# Substitutions in a minibinder against a VapC family toxin

The binder covered a mostly helical surface of its target, a type II toxin-antitoxin system VapC family toxin from the Terrabacteria group. Hydrophobic side chains lay among acidic and basic patches on this surface. The 68-residue minibinder met it with its first helix, supported by loops and two further helices.

Target sequence: MAVNFIADTNVVSELMRPQPNDNVIDWFYDHEGCVYLTSITVKELYFGMLRLPEGKRKDRLRQAITGIVMDCSDKTYSFDAFSGYLCAELHEKALSQGRTPTIEDLMIASICKRNDCVLATRNVKDFDYLDIDLVNPFEG

Starting binder sequence: MRYKSDSPAASIIVGGAYANTEDPNPTAEQVVQSVVDAVRKRKNGGKTEERVRLAESVLPVLKMYIEQ

Predicted complex (target, then binder):
Amino acid sequence: MAVNFIADTNVVSELMRPQPNDNVIDWFYDHEGCVYLTSITVKELYFGMLRLPEGKRKDRLRQAITGIVMDCSDKTYSFDAFSGYLCAELHEKALSQGRTPTIEDLMIASICKRNDCVLATRNVKDFDYLDIDLVNPFEG
Amino acid sequence: MRYKSDSPAASIIVGGAYANTEDPNPTAEQVVQSVVDAVRKRKNGGKTEERVRLAESVLPVLKMYIEQ
């Protein structure tokens, strides 16, 4: 059975850096067809671009992010109403364990549960108490 | 008419190459070729041509955004 993955924002943004980590590059290629983005990652990438000073890099990132969204529309999951239920449950669990996750992390985790995906993230410990499966592409 | 690859790997890698190139006026073909050249320099576990084709599949979308 094929396993599907959702790439965390930090994993996606690594590929857009000037010299991306080779393990992350290989991981993306090796899982071609099974990797998904989320609307949360789209928001975070676009917001990060909007915060850049005006210039050529900002302009190119705007074009690139917009292009990636258009190019990958069937590989992007949205935060829907059922994800909202799951997000509320994860949030309550985090608070009951004394954790203070960001809302973005909770929303991405809920989309993973909604769609039965493994979360690809550099920061496994930010998610390991939230009953979801994890992988770290930086290590393999 | 728009075409899409539906490949996050290729789309993100090519988009990153475009955003980071030092060429002041790159063409879509030049950007995709730089990614293809980088793939050919890597150990790919026998998947070099598959990865090249993935990178090339982004060319139509990239042309729409760069050159129109």
């Amino acid at each position: 059975m094929a396993v599907n993955f959702i790439a965390d924002t930090n994993v996606v943004s690594e590929l857009m850096r000037p010299q991306p980590n080779d393990n992350v590059i290989d991981w993306f290629y090796d899982h071609e067809g099974c990797v998904y983005l989320t609307s949360i990652t789209v928001k975070e990438l676009y917001f990060g671009m909007l915060r850049l000073p005006e210039g050529k890099r900002k302009d190119r990132l705007r074009q690139a992010i917009t292009g990636i969204v258009m190019d990958c529309s069937d590989k992007t999951y949205s935060f829907d109403a059922f994800s909202g239920y799951l997000c509320a449950e994860l949030h309550e669990k985090a608070l009951s364990q004394g954790r203070t996750p960001t809302i973005e992390d909770l929303m991405i985790a809920s989309i993973c549960k909604r769609n039965d995906c493994v979360l690809a993230t550099r920061n496994v410990k930010d998610f390991d108490y939230l009953d979801i499966d994890l992988v770290n592409p930086f290590e393999g | 008419m728009r075409y899409k690859s539906d490949s996050p790997a290729a789309s993100i890698i090519v988009g990153g190459a475009y955003a980071n190139t030092e060429d002041p006026n790159p063409t879509a073909e030049q950007v995709v070729q730089s990614v293809v050249d980088a793939v050919r320099k890597r150990k790919n576990g026998g998947k070099t041509e598959e990865r090249v084709r993935l990178a090339e599949s982004v060319l139509p979308v990239l042309k729409m955004y760069i050159e129109q």

The first helix initially placed binder Ile12 against target Val12, Leu15, Met16 and Ile68, while the loops on either side reached target Asp71, Asp74 and Arg60. All structures and outcomes described here were predicted by computation, and none was checked by experiment.

## Lys4His and Thr21Tyr

With Lys4His and Thr21Tyr, in the loops flanking the first helix, the design ranked worse than the starting one. Binder Lys4 had formed a salt bridge with target Asp74 and a hydrogen bond to Ser73, whereas histidine only grazed target Met70 and Asp71. Position 21 kept its backbone hydrogen bond to target Arg60. The lost charge pair was a plausible cause, although the substitutions were not separated. Neither was kept.

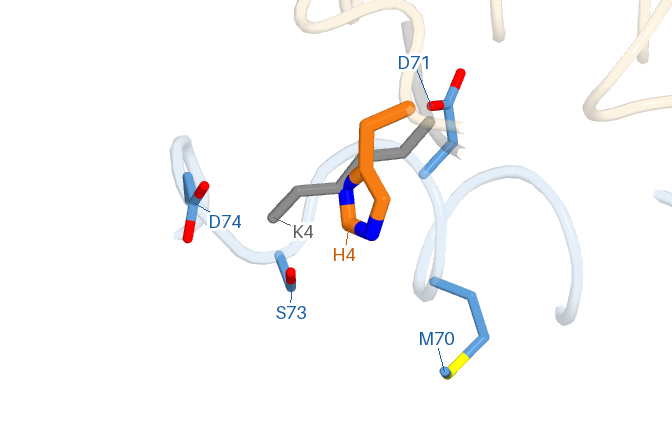
Lys4His beside target Met70, Asp71, Ser73 and Asp74, with the old side chain in gray, the new one in orange and target residues in blue. Throughout, dashed lines are the polar contacts of just the one model drawn; the text goes by what most predictions agree on, which may be fewer bonds.

## Ile13Phe and Pro24Asp

Ile13Phe and Pro24Asp together were predicted to be tolerated. In the first helix, phenylalanine retained the contact with target Leu15 but exchanged target Tyr29 for Pro20. In the following loop, aspartate added a salt bridge to target Lys56. Binder Asp6 meanwhile lost hydrogen bonds to the target backbone, so gains and losses may have balanced. The starting design remained the best so far.

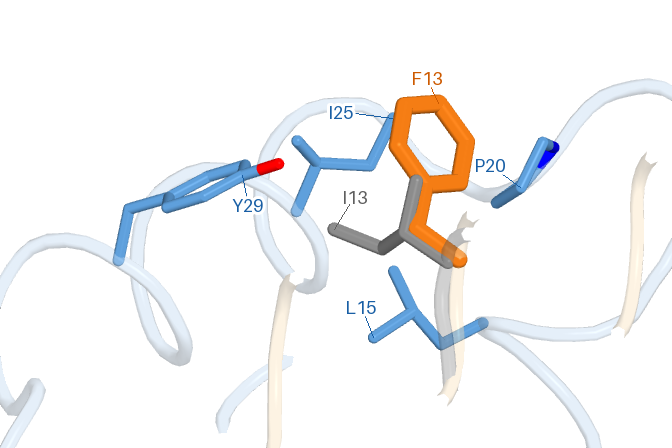
Ile13Phe with target Leu15, Pro20, Ile25 and Tyr29.

## Gly15Phe and Ile66Thr

When Gly15Phe was combined with Ile66Thr, the modelled interface improved. Binder Gly15, in the first helix, had hardly reached target Ala64, while the phenylalanine ring lay across target Ala64, Gly67 and Ile68. Alanine and glycine leave room on a helix surface, and the ring probably helped by covering this shallow nonpolar patch. Position 66, in the third helix, only brushed target Gln63 with either side chain. Both substitutions were carried forward.

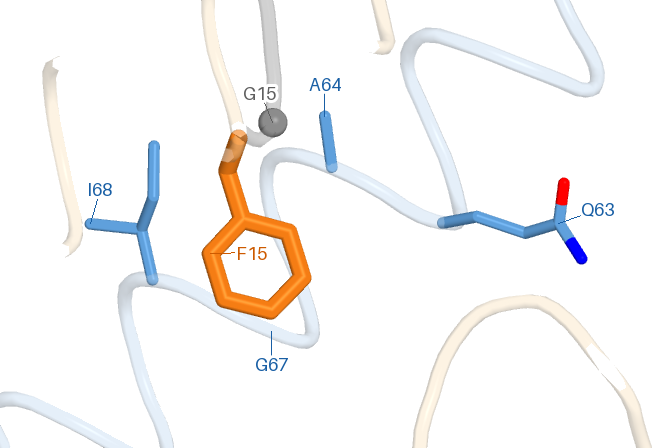
Gly15Phe with target Gln63, Ala64, Gly67 and Ile68.

## Glu50Lys and Thr66Ile

A design carrying Glu50Lys and the reversion Thr66Ile, both in the third helix, scored level with the best design so far. Lysine came only marginally into contact with target Glu32, and isoleucine remained at the fringe of target Gln63. This suggested that Thr66 had mattered little to the preceding gain, though the accompanying lysine left some doubt. Neither substitution was adopted.

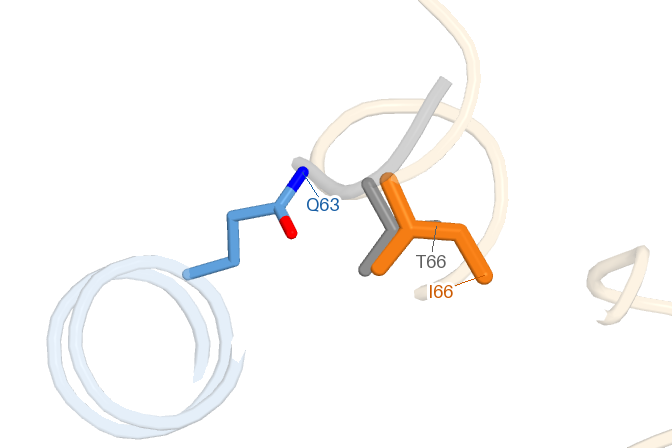
Thr66Ile near target Gln63.

## Tyr3Asn

Tyr3Asn left the ranking essentially unchanged and was not retained. Both side chains, in the binder's N-terminal loop, made only glancing contact with target Asp71, so the aromatic ring appeared to contribute little there.

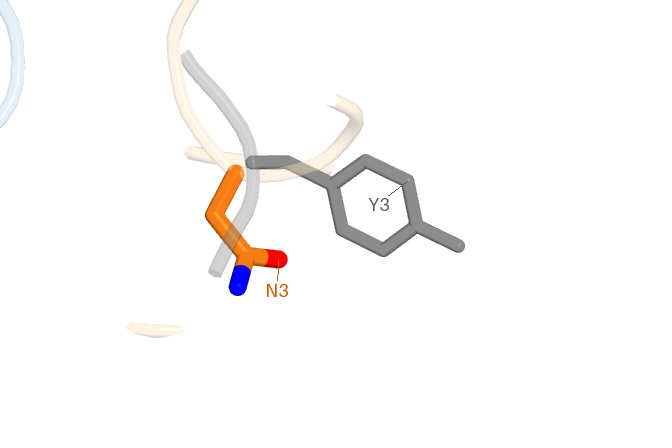
Tyr3Asn, with no target residue near enough to be drawn.

## Phe15Leu and Thr21Glu

The pairing of Phe15Leu and Thr21Glu was predicted to impair binding and was dropped. Leucine still met target Ala64, Gly67 and Ile68, and glutamate preserved the backbone hydrogen bond to target Arg60. Elsewhere, binder Ala19 lost touch with target Met16, as did binder Tyr65 with target Thr66. A branched side chain may have covered the patch less well than a flat ring, but the glutamate could also have been responsible.

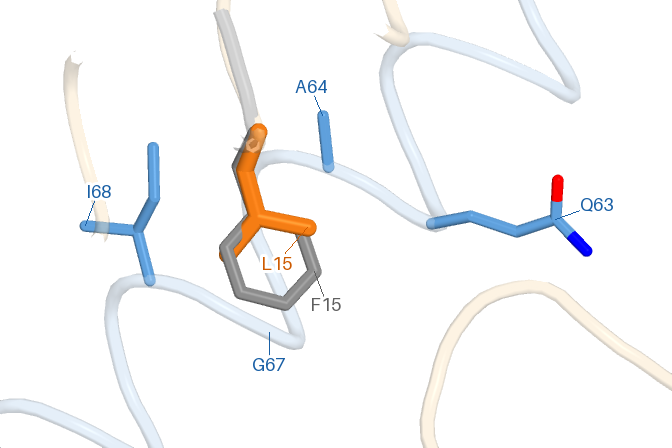
Phe15Leu with target Gln63, Ala64, Gly67 and Ile68.

## Tyr65Gln

Tyr65Gln, in the third helix, was predicted to be tolerated. Tyrosine had rested against target Thr66, Gly67 and Met70. Glutamine gave up Met70 but reached target Gln63 and hydrogen-bonded to target Thr66, apparently an even exchange of nonpolar for polar contact. Tyrosine stayed in the best design so far.

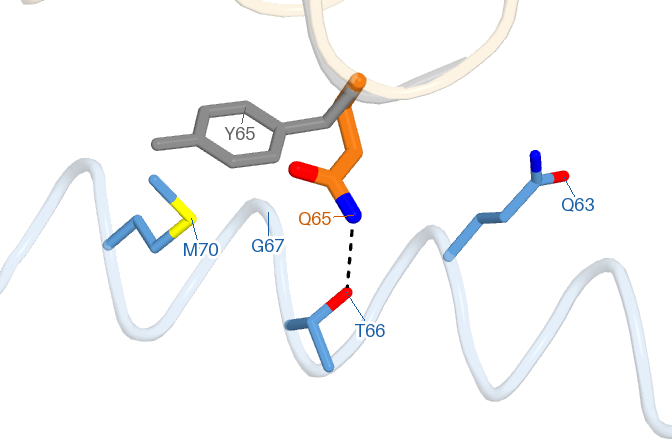
Tyr65Gln with target Gln63, Thr66, Gly67 and Met70.

## Tyr18Gln

On its own, Tyr18Gln scored below the best design so far. Binder Tyr18, near the end of the first helix, had lain against target Arg60 and Gln63 and hydrogen-bonded to the latter. Glutamine kept a hydrogen bond but lost the packing, and binder Pro24 and Pro26 lost contacts with target Lys56 and Arg60, respectively. The ring therefore seemed to supply something that a hydrogen bond alone could not, and tyrosine was retained.

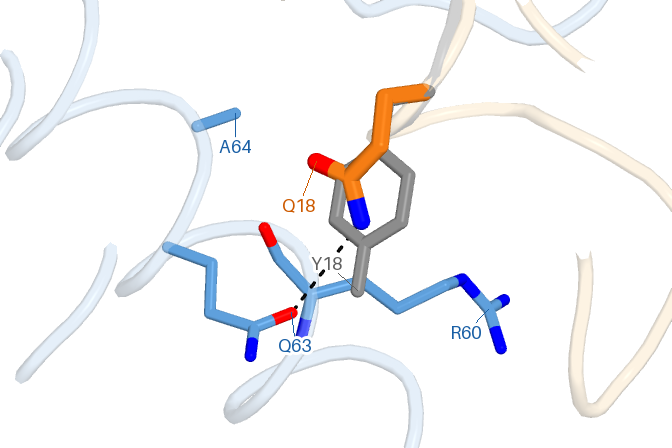
Tyr18Gln with target Arg60, Gln63 and Ala64.

## Phe15Asn

With the single substitution Phe15Asn, the modelled interface deteriorated, and phenylalanine was kept. Asparagine touched the same target residues, Ala64, Gly67 and Ile68, so the identity of its neighbours did not explain the result. Chemistry offered a likely reason: a small amide buries less nonpolar surface and is costly to remove from water without a hydrogen-bond partner. Binder Ser5 also lost a hydrogen bond to target Asp71.

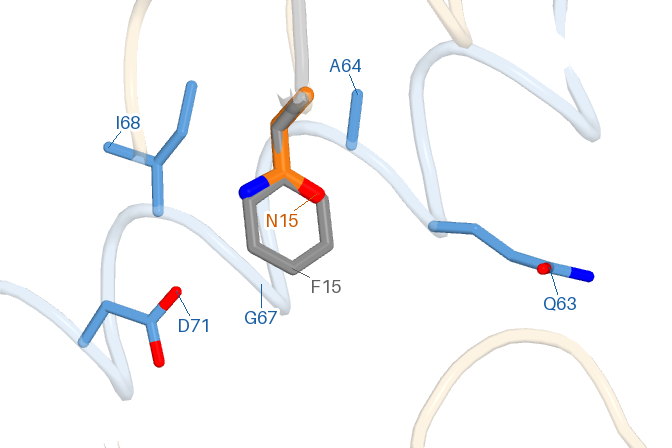
Phe15Asn with target Gln63, Ala64, Gly67, Ile68 and Asp71.

## Phe15Gln and Leu54Glu

The design with Phe15Gln and Leu54Glu ranked far worse and was discarded. Glutamine again put a polar amide on target Ala64, Gly67 and Ile68. In the third helix, binder Leu54 had leaned against target Glu32, and glutamate now brought a second negative charge to that spot. Polar burial and charge repulsion may both have contributed to the large drop, but their shares could not be separated.

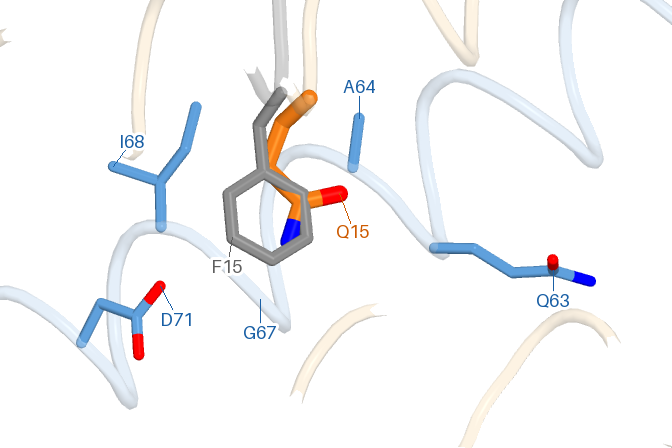
Phe15Gln with target Gln63, Ala64, Gly67, Ile68 and Asp71.

## Arg2Trp and Ile12Leu

Arg2Trp with Ile12Leu scored about the same as the best design so far. Binder Arg2 had only skimmed target Met70, and tryptophan found no stable partner. At binder position 12, leucine reached the same hydrophobic cluster as isoleucine: target Val12, Leu15, Phe28 and Ile68. The cluster appeared to accept either of these similarly sized side chains. Neither substitution was carried forward.

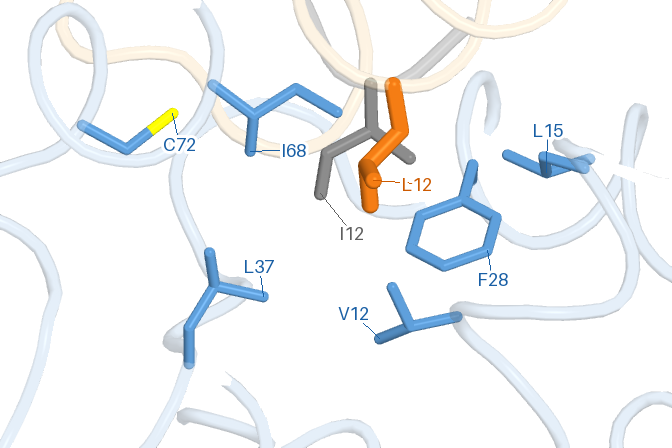
Ile12Leu among target Val12, Leu15, Phe28, Leu37, Ile68 and Cys72.

## Thr21Asn

Thr21Asn made no appreciable difference to the ranking and was not kept. This loop position hydrogen-bonded to target Arg60 through its backbone both before and after, which probably explained why a similar small polar side chain served equally well.

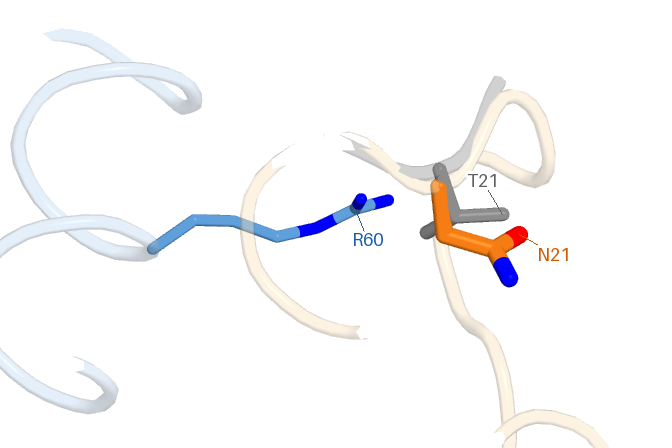
Thr21Asn beside target Arg60.

## Pro8Met

Pro8Met, at the beginning of the first helix, was predicted to improve binding. Proline had contacted target Cys72 and Lys75. Methionine kept both, extended to target Phe28, Val35 and Leu37, and made a backbone hydrogen bond to target Glu32. Its long, flexible side chain probably filled hydrophobic space that proline covered poorly, and unlike proline it had a backbone NH to donate. Although binder Lys4 lost its hydrogen bond to target Ser73, this became the best design so far.

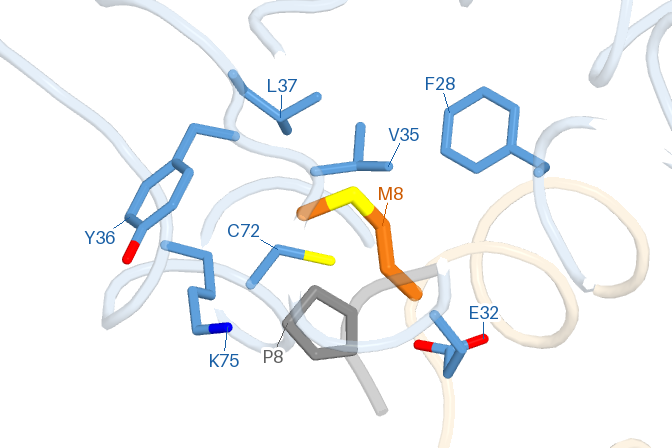
Pro8Met with target Phe28, Glu32, Val35, Tyr36, Leu37, Cys72 and Lys75.

## Ala9Leu

Added to the Met8 design, Ala9Leu was predicted to be tolerated. Leucine kept alanine's contacts with target Phe28 and Tyr29 and also reached target Leu15. However, binder Ile12 lost target Met16 and Phe28, and binder Ile13 lost target Leu15. The extra bulk seemed merely to redistribute packing along the first helix, and alanine stayed.

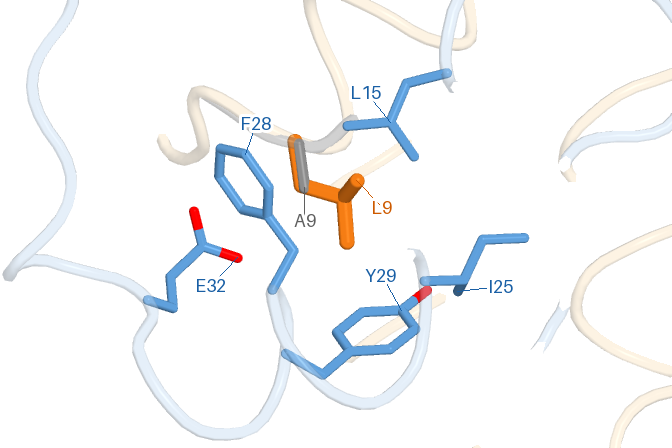
Ala9Leu with target Leu15, Ile25, Phe28, Tyr29 and Glu32.

## Gly16Ser

The Gly16Ser design ranked alongside the best design so far and did not replace it. Serine, in the first helix, made fuller contact with target Met16 than glycine had. Binder Ile12 lost its contacts with target Val12 and Met16, and binder Met8 lost target Phe28, which may have cancelled any benefit.

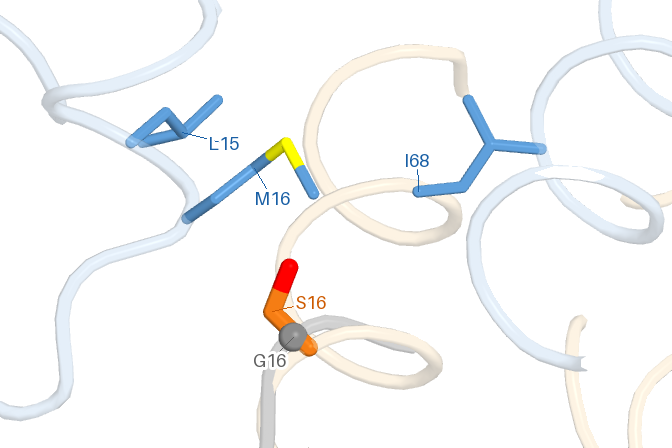
Gly16Ser with target Leu15, Met16 and Ile68.

## Tyr18Thr

Tyr18Thr was predicted to be damaging and was not adopted. The short threonine scarcely reached target Arg60 and lost both the packing and the hydrogen bond with target Gln63. As with glutamine at this position, binder Pro24 and Pro26 lost contacts with target Lys56 and Arg60. This suggested that the tyrosine ring also helped to hold the adjoining loop against the target.

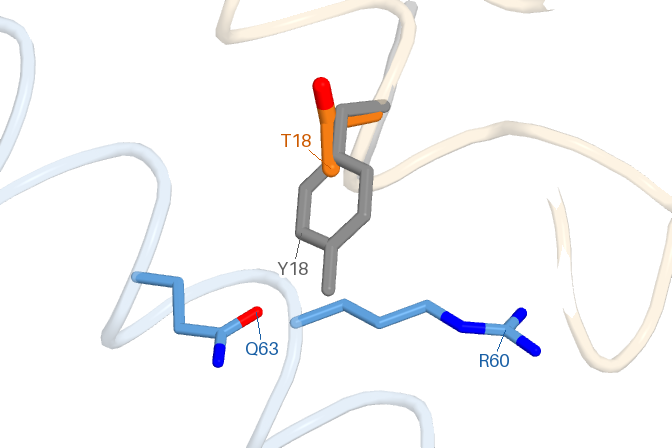
Tyr18Thr with target Arg60 and Gln63.

## The final design: Pro8Met, Gly15Phe and Ile66Thr

The best design overall carried Pro8Met, Gly15Phe and Ile66Thr. It ranked far better than the starting design, and its interface was predicted with confidence.

Final binder sequence: MRYKSDSMAASIIVFGAYANTEDPNPTAEQVVQSVVDAVRKRKNGGKTEERVRLAESVLPVLKMYTEQ

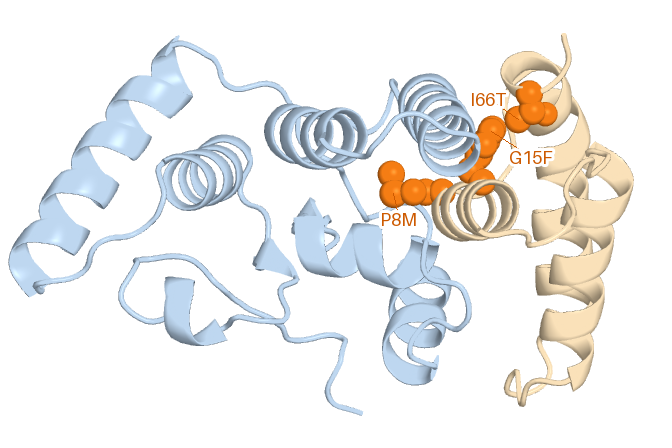
The whole final complex, with the target in pale blue, the binder in pale orange and the substituted side chains Met8, Phe15 and Thr66 as orange spheres.

## What the predictions favored against this target

The predictions favored an interface built on the binder's first helix. It worked best with a long hydrophobic side chain at position 8, reaching target Phe28, Val35 and Leu37, and phenylalanine at 15, covering target Ala64, Gly67 and Ile68. Isoleucine or leucine suited position 12, and tyrosine suited position 18, beside target Arg60 and Gln63. Small residues sufficed at 9 and 16.

Polar contacts surrounded this core in the final model. Binder Lys4, Arg42 and Arg51 paired with target aspartates, although the two arginines were never varied, and the loop after the first helix held target Lys56 and Arg60 through its backbone.

The clearest things to avoid were a polar amide at binder position 15 and a smaller polar residue in place of Tyr18. Paired substitutions also argued, less firmly, against leucine at 15, against removing the Lys4 charge beside target Asp74, and against an acidic residue at 54 near target Glu32.